Side-chain replacements in a minibinder against a mycobacterial methyltransferase domain

The starting design is a 92-residue minibinder that sits on a Mycobacterium methyltransferase domain protein by pairing its third strand with a target strand. Its first helix lies against a neighboring target helix, and its second strand passes a pair of target tryptophans. All structures and changes in binding here come from computation, with nothing measured.

Target sequence: MDFDALYRGESPGPGIPPMTTPPWDTKAPKENVIAWQTGGWVHGEVLDIGCGFGDNAIYLAQHGHRVTAMDISPTALITAERRAADAGVDVRFAAADATTLDGYTDRFDTVIDSGMFHCLDDDGKRSYAAAVHRATRPGPPC

Starting binder sequence: MIERIAEEIVEFVDIAFGGLLRRKFPELRRELRRALRRALRNRESEVVLEVPPESEEDRRRRGYIKPANIELEYDEDGNVDIDFVLRRRPVQ

In silico complex, binder last:
């Protein structure tokens, strides 16, 4: 499935009609992200991987978190930046490959994945996990 | 099918913790697998894991315990997707 085409309003693949918005675009944060925020799981520097239109990242920023939000689709990030501006929050958006996360070593205290895992093949999942480890590995001893 | 999905998630989580479960905490790895199998069989939505520090030196480092919450989502065809939060715990 070509997710950038889907975000452009084009057919993402054979037999799939164009859509005005992706089916997962509820224009609201996902219920598990709300539960994690309320339950005290989110702290420090936060990474939202596969952020799409940014609704989860925006929700977390509205609650005072420092959020970096990544998606491989530059088209999705255009909308995400607009939604963040409309909400009056500051989210750092980046077009990035989750399987490498180049430049992001020991940078994040919390990583959130919503819907990204199932998009990757087996090798991609392993690379993604290794990148997450590198991005969240413990800092130097105090 | 449940076994394959559970092992896929266990492998992902273990790699995200730097391979620590298979190297130092194989019983915790087995417990995670069993918890995932139970959750998948019963269509439960949440599995929580806390990993101990690898060494006494790691115990002193920021983020020495890395909690994970894994949410399982089920469709009508029996396919399973996951969402997750992984965090490093601040030193208290």

Trial 1 is N69E. The binder's Asn69, on the second strand, rests against the target's Trp36 and Trp41. Here's my read on N69E: a predicted gain in affinity. Glu69 stays against both rings and now hydrogen bonds to them. A tryptophan's ring NH is a donor, so a longer side chain ending in a strong acceptor plausibly suits this spot. N69E is carried forward into the running best.

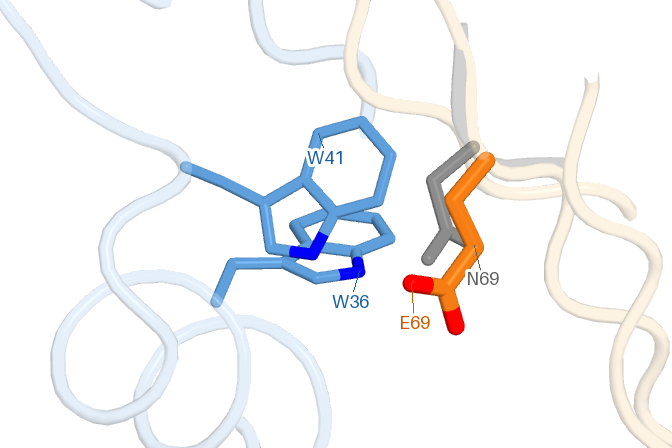
N69E beside the target's Trp36 and Trp41, with the old side chain gray, the new one orange and target residues blue. Only one of the repeated predictions is pictured each time, with dashes for its possible hydrogen bonds; the text goes by what most predictions agree on, which may be fewer bonds.

Trial 2 is E11D+L86R. Glu11, on the binder's first helix, touches the target's Arg126, while Leu86, on the third strand, pairs through its backbone with the target's Val111. Relative to the running best, this pair is predicted to bind worse, and it is dropped. Arg86 keeps the pairing and adds contact with the target's Val111 and Thr136, but Asp11 has no steady partner. The shorter acid or a charge in a fairly nonpolar spot could be responsible.

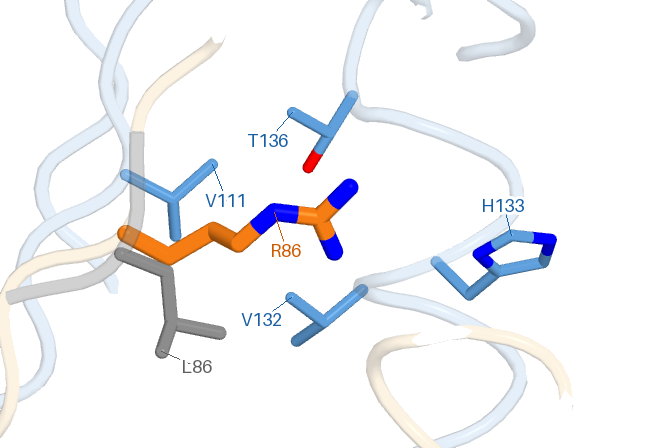
L86R with the target's Val111, Val132, His133 and Thr136.

Trial 3 is Y64G, at a binder loop tyrosine with no consistent target contact. Its predicted effect on binding is detrimental, so it is not kept. Gly64 makes no contact either, and the binder's Glu69 loses its hydrogen bond to the target's Trp41. Glycine may loosen the loop leading into the second strand, but that is a guess.

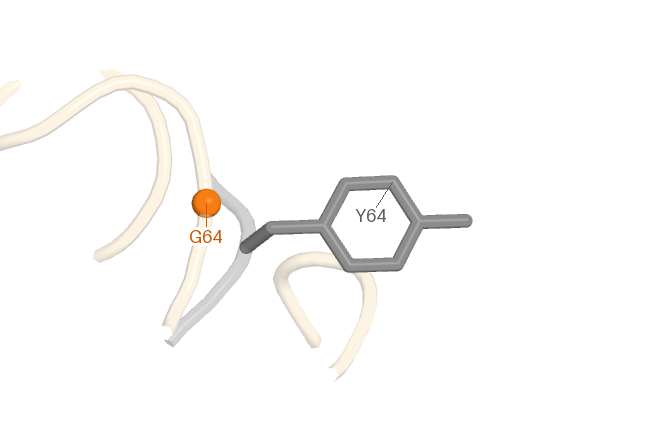
Y64G, with no target residue near enough to be drawn.

Trial 4 is K66L+E69N. Both sit on the binder's second strand, where Lys66 leans on the target's Trp41 and Glu69 bonds to both tryptophans. My read is a loss in computed affinity, and the running best stands. Leu66 falls out of contact, and Asn69 touches the rings without hydrogen bonding. That agrees with trial 1, although Leu66 may share the blame.

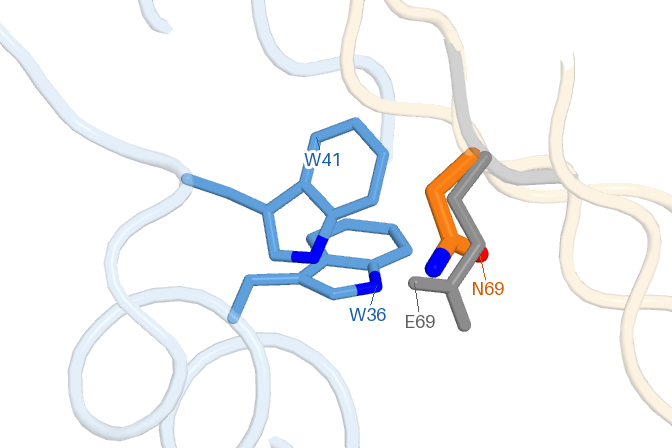
E69N with the target's Trp36 and Trp41.

Trial 5 is R87S. On the binder's third strand, Arg87 hydrogen bonds to the backbone of the target's Gly40 and lies along its Trp41 and His43. Against the running best, the serine version is expected to bind worse and is set aside. Ser87 touches Trp41 and bonds to its backbone, but misses Gly40 and His43. Arginine's length probably lets it cover more of this surface.

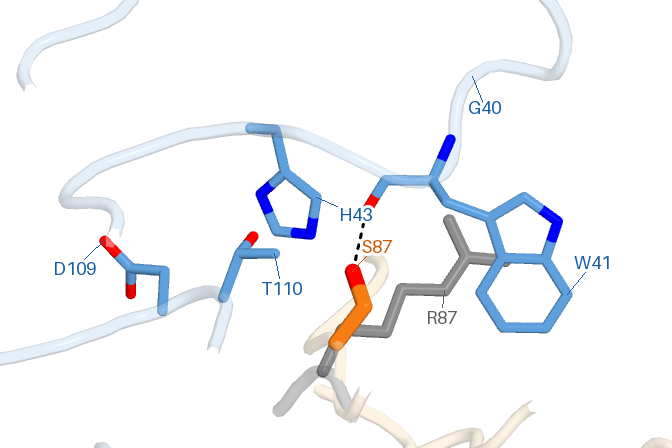
R87S with the target's Gly40, Trp41, His43, Asp109 and Thr110.

Trial 6 is D81E+R89N. The binder's Asp81, on the third strand, has no lasting contact here, and Arg89, in the tail beyond it, touches the target's Pro140. The computed effect is about neutral, and neither replacement is kept. Glu81 gains a salt bridge to the target's Lys30 and meets its Gly115 and His118. Asn89 touches the target's Gly139 and makes a backbone hydrogen bond to its His43. Such peripheral polar contacts may barely repay the water they displace.

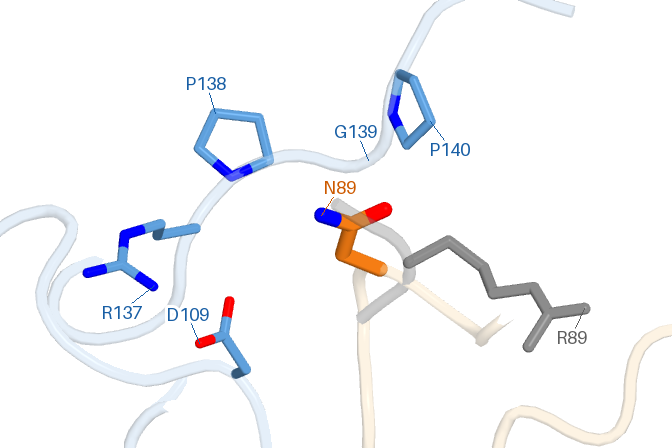
R89N with the target's Asp109, Arg137, Pro138, Gly139 and Pro140.

Trial 7 is E69Q, replacing the binder glutamate that bonds to the target's Trp36 and Trp41. I read this as a drop in predicted affinity, so Glu69 stays. Gln69 touches both rings but bonds to neither. Since glutamine has the same reach, the comparison suggests that the carboxylate matters and length alone is not enough.

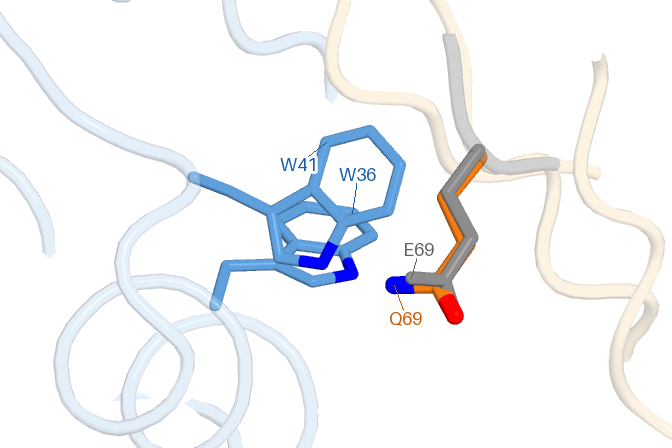
E69Q with the target's Trp36 and Trp41.

Trial 8 is A68V+L86I. The binder's Ala68, on the second strand, only grazes the target's Trp41, and Leu86 pairs with the target's Val111. Compared with the running best, the pair is expected to bind worse and is discarded. Both positions keep the same contacts, while the binder's Phe84 leaves the target's Phe117. Branching close to the backbone may fit poorly at either site, and this trial cannot separate them.

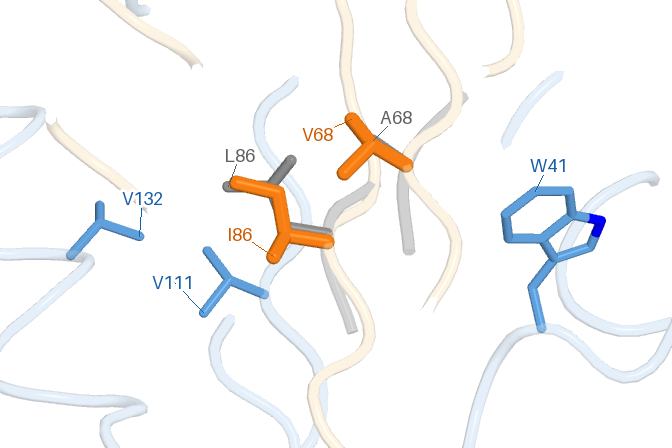
L86I and A68V with the target's Trp41, Val111 and Val132.

Trial 9 is A68S alone, at the same binder alanine on the fringe of the target's Trp41. The predicted effect is strongly detrimental, and Ala68 stays. Ser68 is just as marginal a contact, but the binder's Glu69 loses its bond to Trp41 and its Arg87 loses the one to the target's Gly40. I suspect that Ala68 supports the local fold, where even a small hydroxyl is unwelcome.

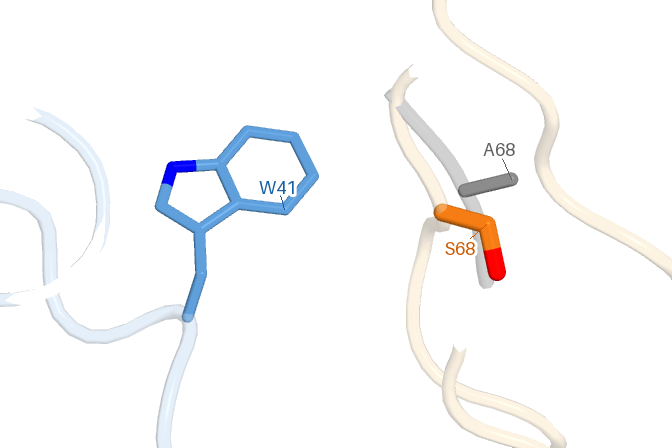
A68S with the target's Trp41.

Trial 10 is F12W. Phe12, on the binder's first helix, nestles among the target's Phe117, Tyr128 and Ala129. My read on F12W is a predicted loss in affinity, so it is not adopted. Trp12 keeps those neighbors, reaches the target's Lys125 and bonds to its backbone. However, the binder's Arg4, Glu8 and Glu11 all lose contacts, which suggests that the larger ring nudges the helix out of place.

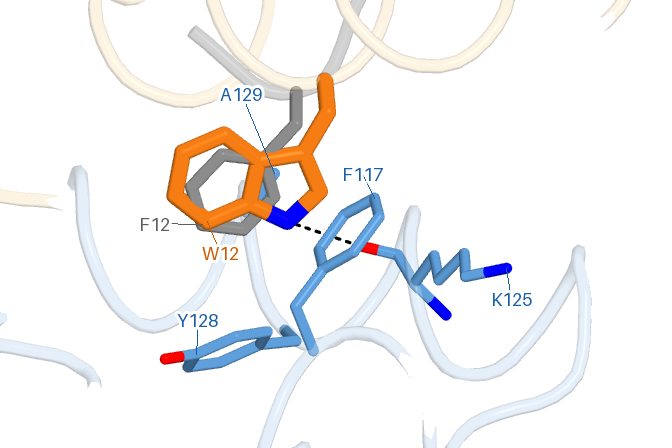
F12W with the target's Phe117, Lys125, Tyr128 and Ala129.

Trial 11 is Y64G+P67Q. The binder's Tyr64 has no steady contact, and Pro67, on the second strand, only brushes the target's Trp41. Relative to the running best, this pair is predicted to bind better. Gln67 settles against Trp41, and Gly64 comes just within reach of the target's Thr136, Arg137 and Pro138. The binder's Arg62 gains a salt bridge to the target's Asp106, and its Ile65 meets Thr136.

Y64G alone was predicted to hurt, so P67Q makes the difference in this setting, though it is never tested by itself. Removing proline's constraint may let the more flexible loop move toward the target. Both replacements join N69E in the running best.

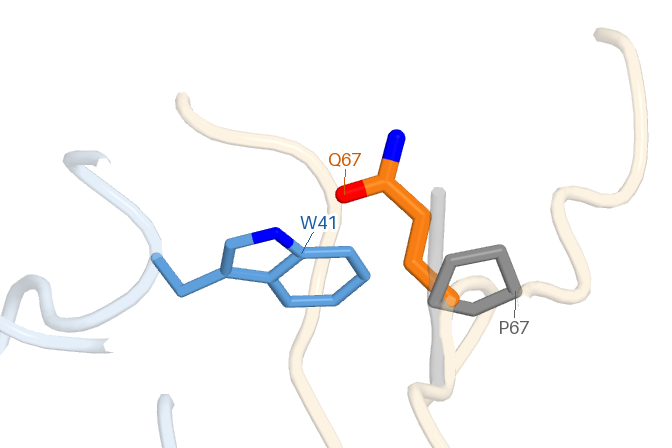
P67Q with the target's Trp41.

Trial 12 is A68Y, again at the binder alanine that skims the target's Trp41. The modelled effect on binding is a large loss, and the replacement is dropped. Tyr68 finds no steady partner, and the binder's Arg62 and Ile65 lose the contacts they had just gained. With serine also faring badly, this position seems to need a side chain that is both small and nonpolar.

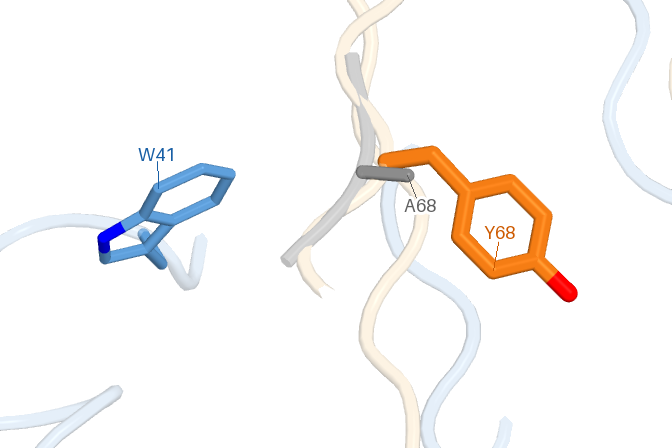
A68Y with the target's Trp41.

Trial 13 is E8P+L86K. Glu8, on the binder's first helix, sits near the like-charged Asp122 of the target, and Leu86 pairs with the target's Val111. My read is a large loss in modelled affinity, so neither is kept. Pro8 removes the repulsion but touches nothing, while Lys86 keeps the pairing and bonds to the target's Thr136. Proline tends to break helices and lysine is costly to bury, so either could be the cause.

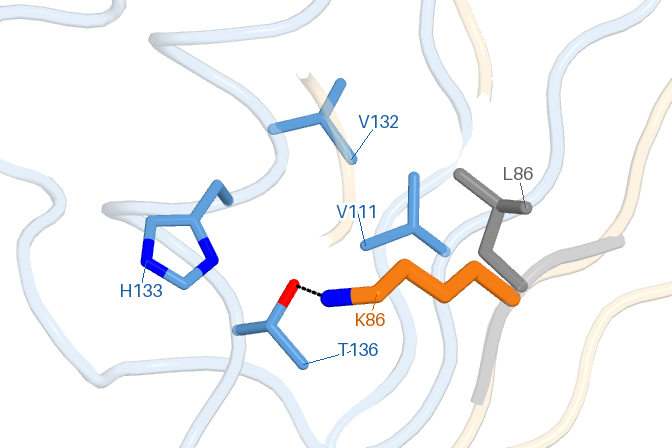
L86K with the target's Val111, Val132, His133 and Thr136.

Trial 14 is L86Y alone, replacing the binder leucine paired with the target's Val111. Next to the running best, it is predicted to bind far worse, and Leu86 stays. The backbone pairing survives, but the binder's Arg62 and Arg88 both lose salt bridges to the target's Asp106. The ring may crowd this end of the strand. Every variant lacking Leu86 is predicted to be weaker, though only this one isolates the position.

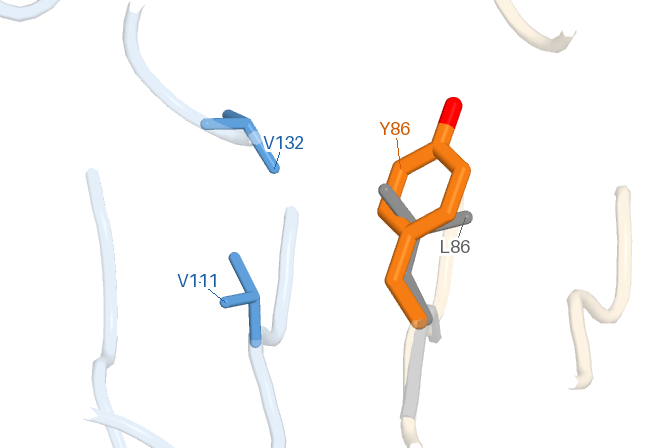
L86Y with the target's Val111 and Val132.

Trial 15 is P90D, in the binder's tail, where Pro90 touches the target's His43. The predicted effect is essentially neutral, so the running best is unchanged. Asp90 keeps that contact, although the binder's Arg62 loses its bridge to the target's Asp106. This position seems tolerant, and that bridge alone is probably not decisive.

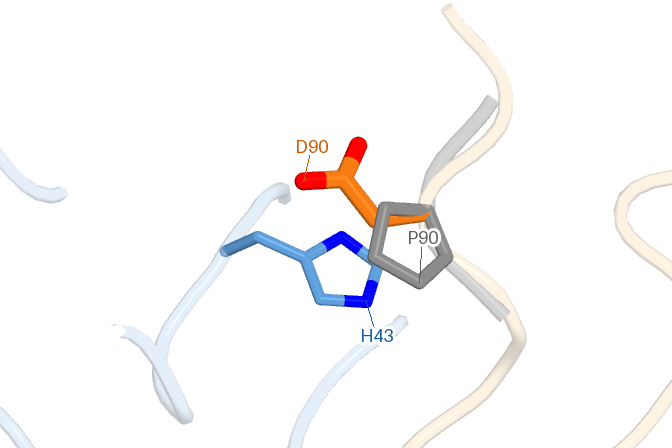
P90D with the target's His43.

Trial 16 is I65S+E69M. The binder's loop residue Ile65 rests on the target's Thr136, and Glu69 now bonds only to the target's Trp41. I read the pair as an expected loss in affinity, and it is left behind. Ser65 loses its hold, and Met69 touches both tryptophans without a hydrogen bond. This fits a preference for carboxylate at position 69, but losing Ile65 could also explain it.

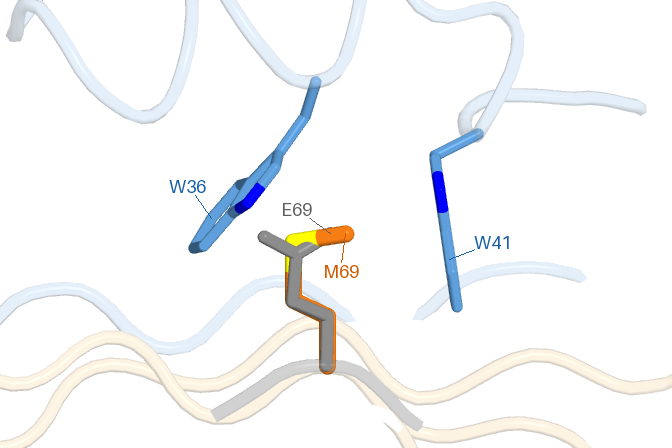
E69M with the target's Trp36 and Trp41.

Trial 17 is F12V+I15E, both on the binder's first helix. Phe12 contacts the target's Phe117, Tyr128 and Ala129, and Ile15 contacts its Arg126, Ala129 and Ala130. Relative to the running best, this pair is predicted to bind worse and is not retained. Val12 reaches only Phe117, and Glu15 sits by the alanines without bridging to Arg126. A smaller side chain and an unpaired charge both plausibly weaken this nonpolar patch.

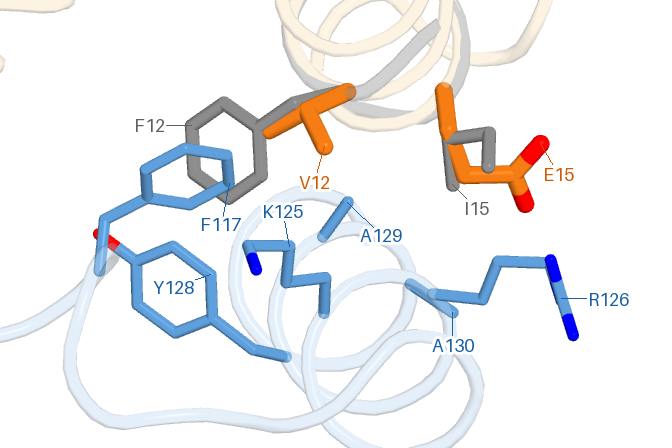
I15E and F12V with the target's Phe117, Lys125, Arg126, Tyr128, Ala129 and Ala130.

The best design overall is Y64G+P67Q+N69E. It is predicted to bind far better than the start, and its interface is modelled with confidence.

Final binder sequence: MIERIAEEIVEFVDIAFGGLLRRKFPELRRELRRALRRALRNRESEVVLEVPPESEEDRRRRGGIKQAEIELEYDEDGNVDIDFVLRRRPVQ

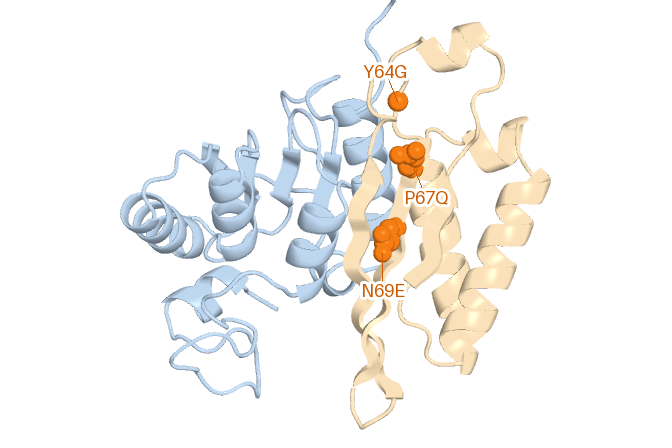
The final complex, with the target pale blue, the binder pale orange and side chains that differ from the start as orange spheres.

For this target, the predictions favor a strand that pairs with its Val111 and Asp113 through the backbones of the binder's Leu86 and Phe84. Around the target's Trp41, they favor a carboxylate at binder position 69, a long arginine at 87, and Gln67 together with Gly64. On the helix, they favor a phenylalanine-sized ring at binder position 12 and probably a nonpolar residue at 15. The binder's Asp83 and Arg88 also bridge to the target's Lys30 and Asp109, respectively, but neither was varied.

The predictions argue against polar or bulky residues at binder position 68, tyrosine at 86, and Gly64 while Pro67 remains. Charges at 86 and proline in the first helix look risky too, on evidence from paired replacements. Extra polar contacts at the rim bring no predicted gain.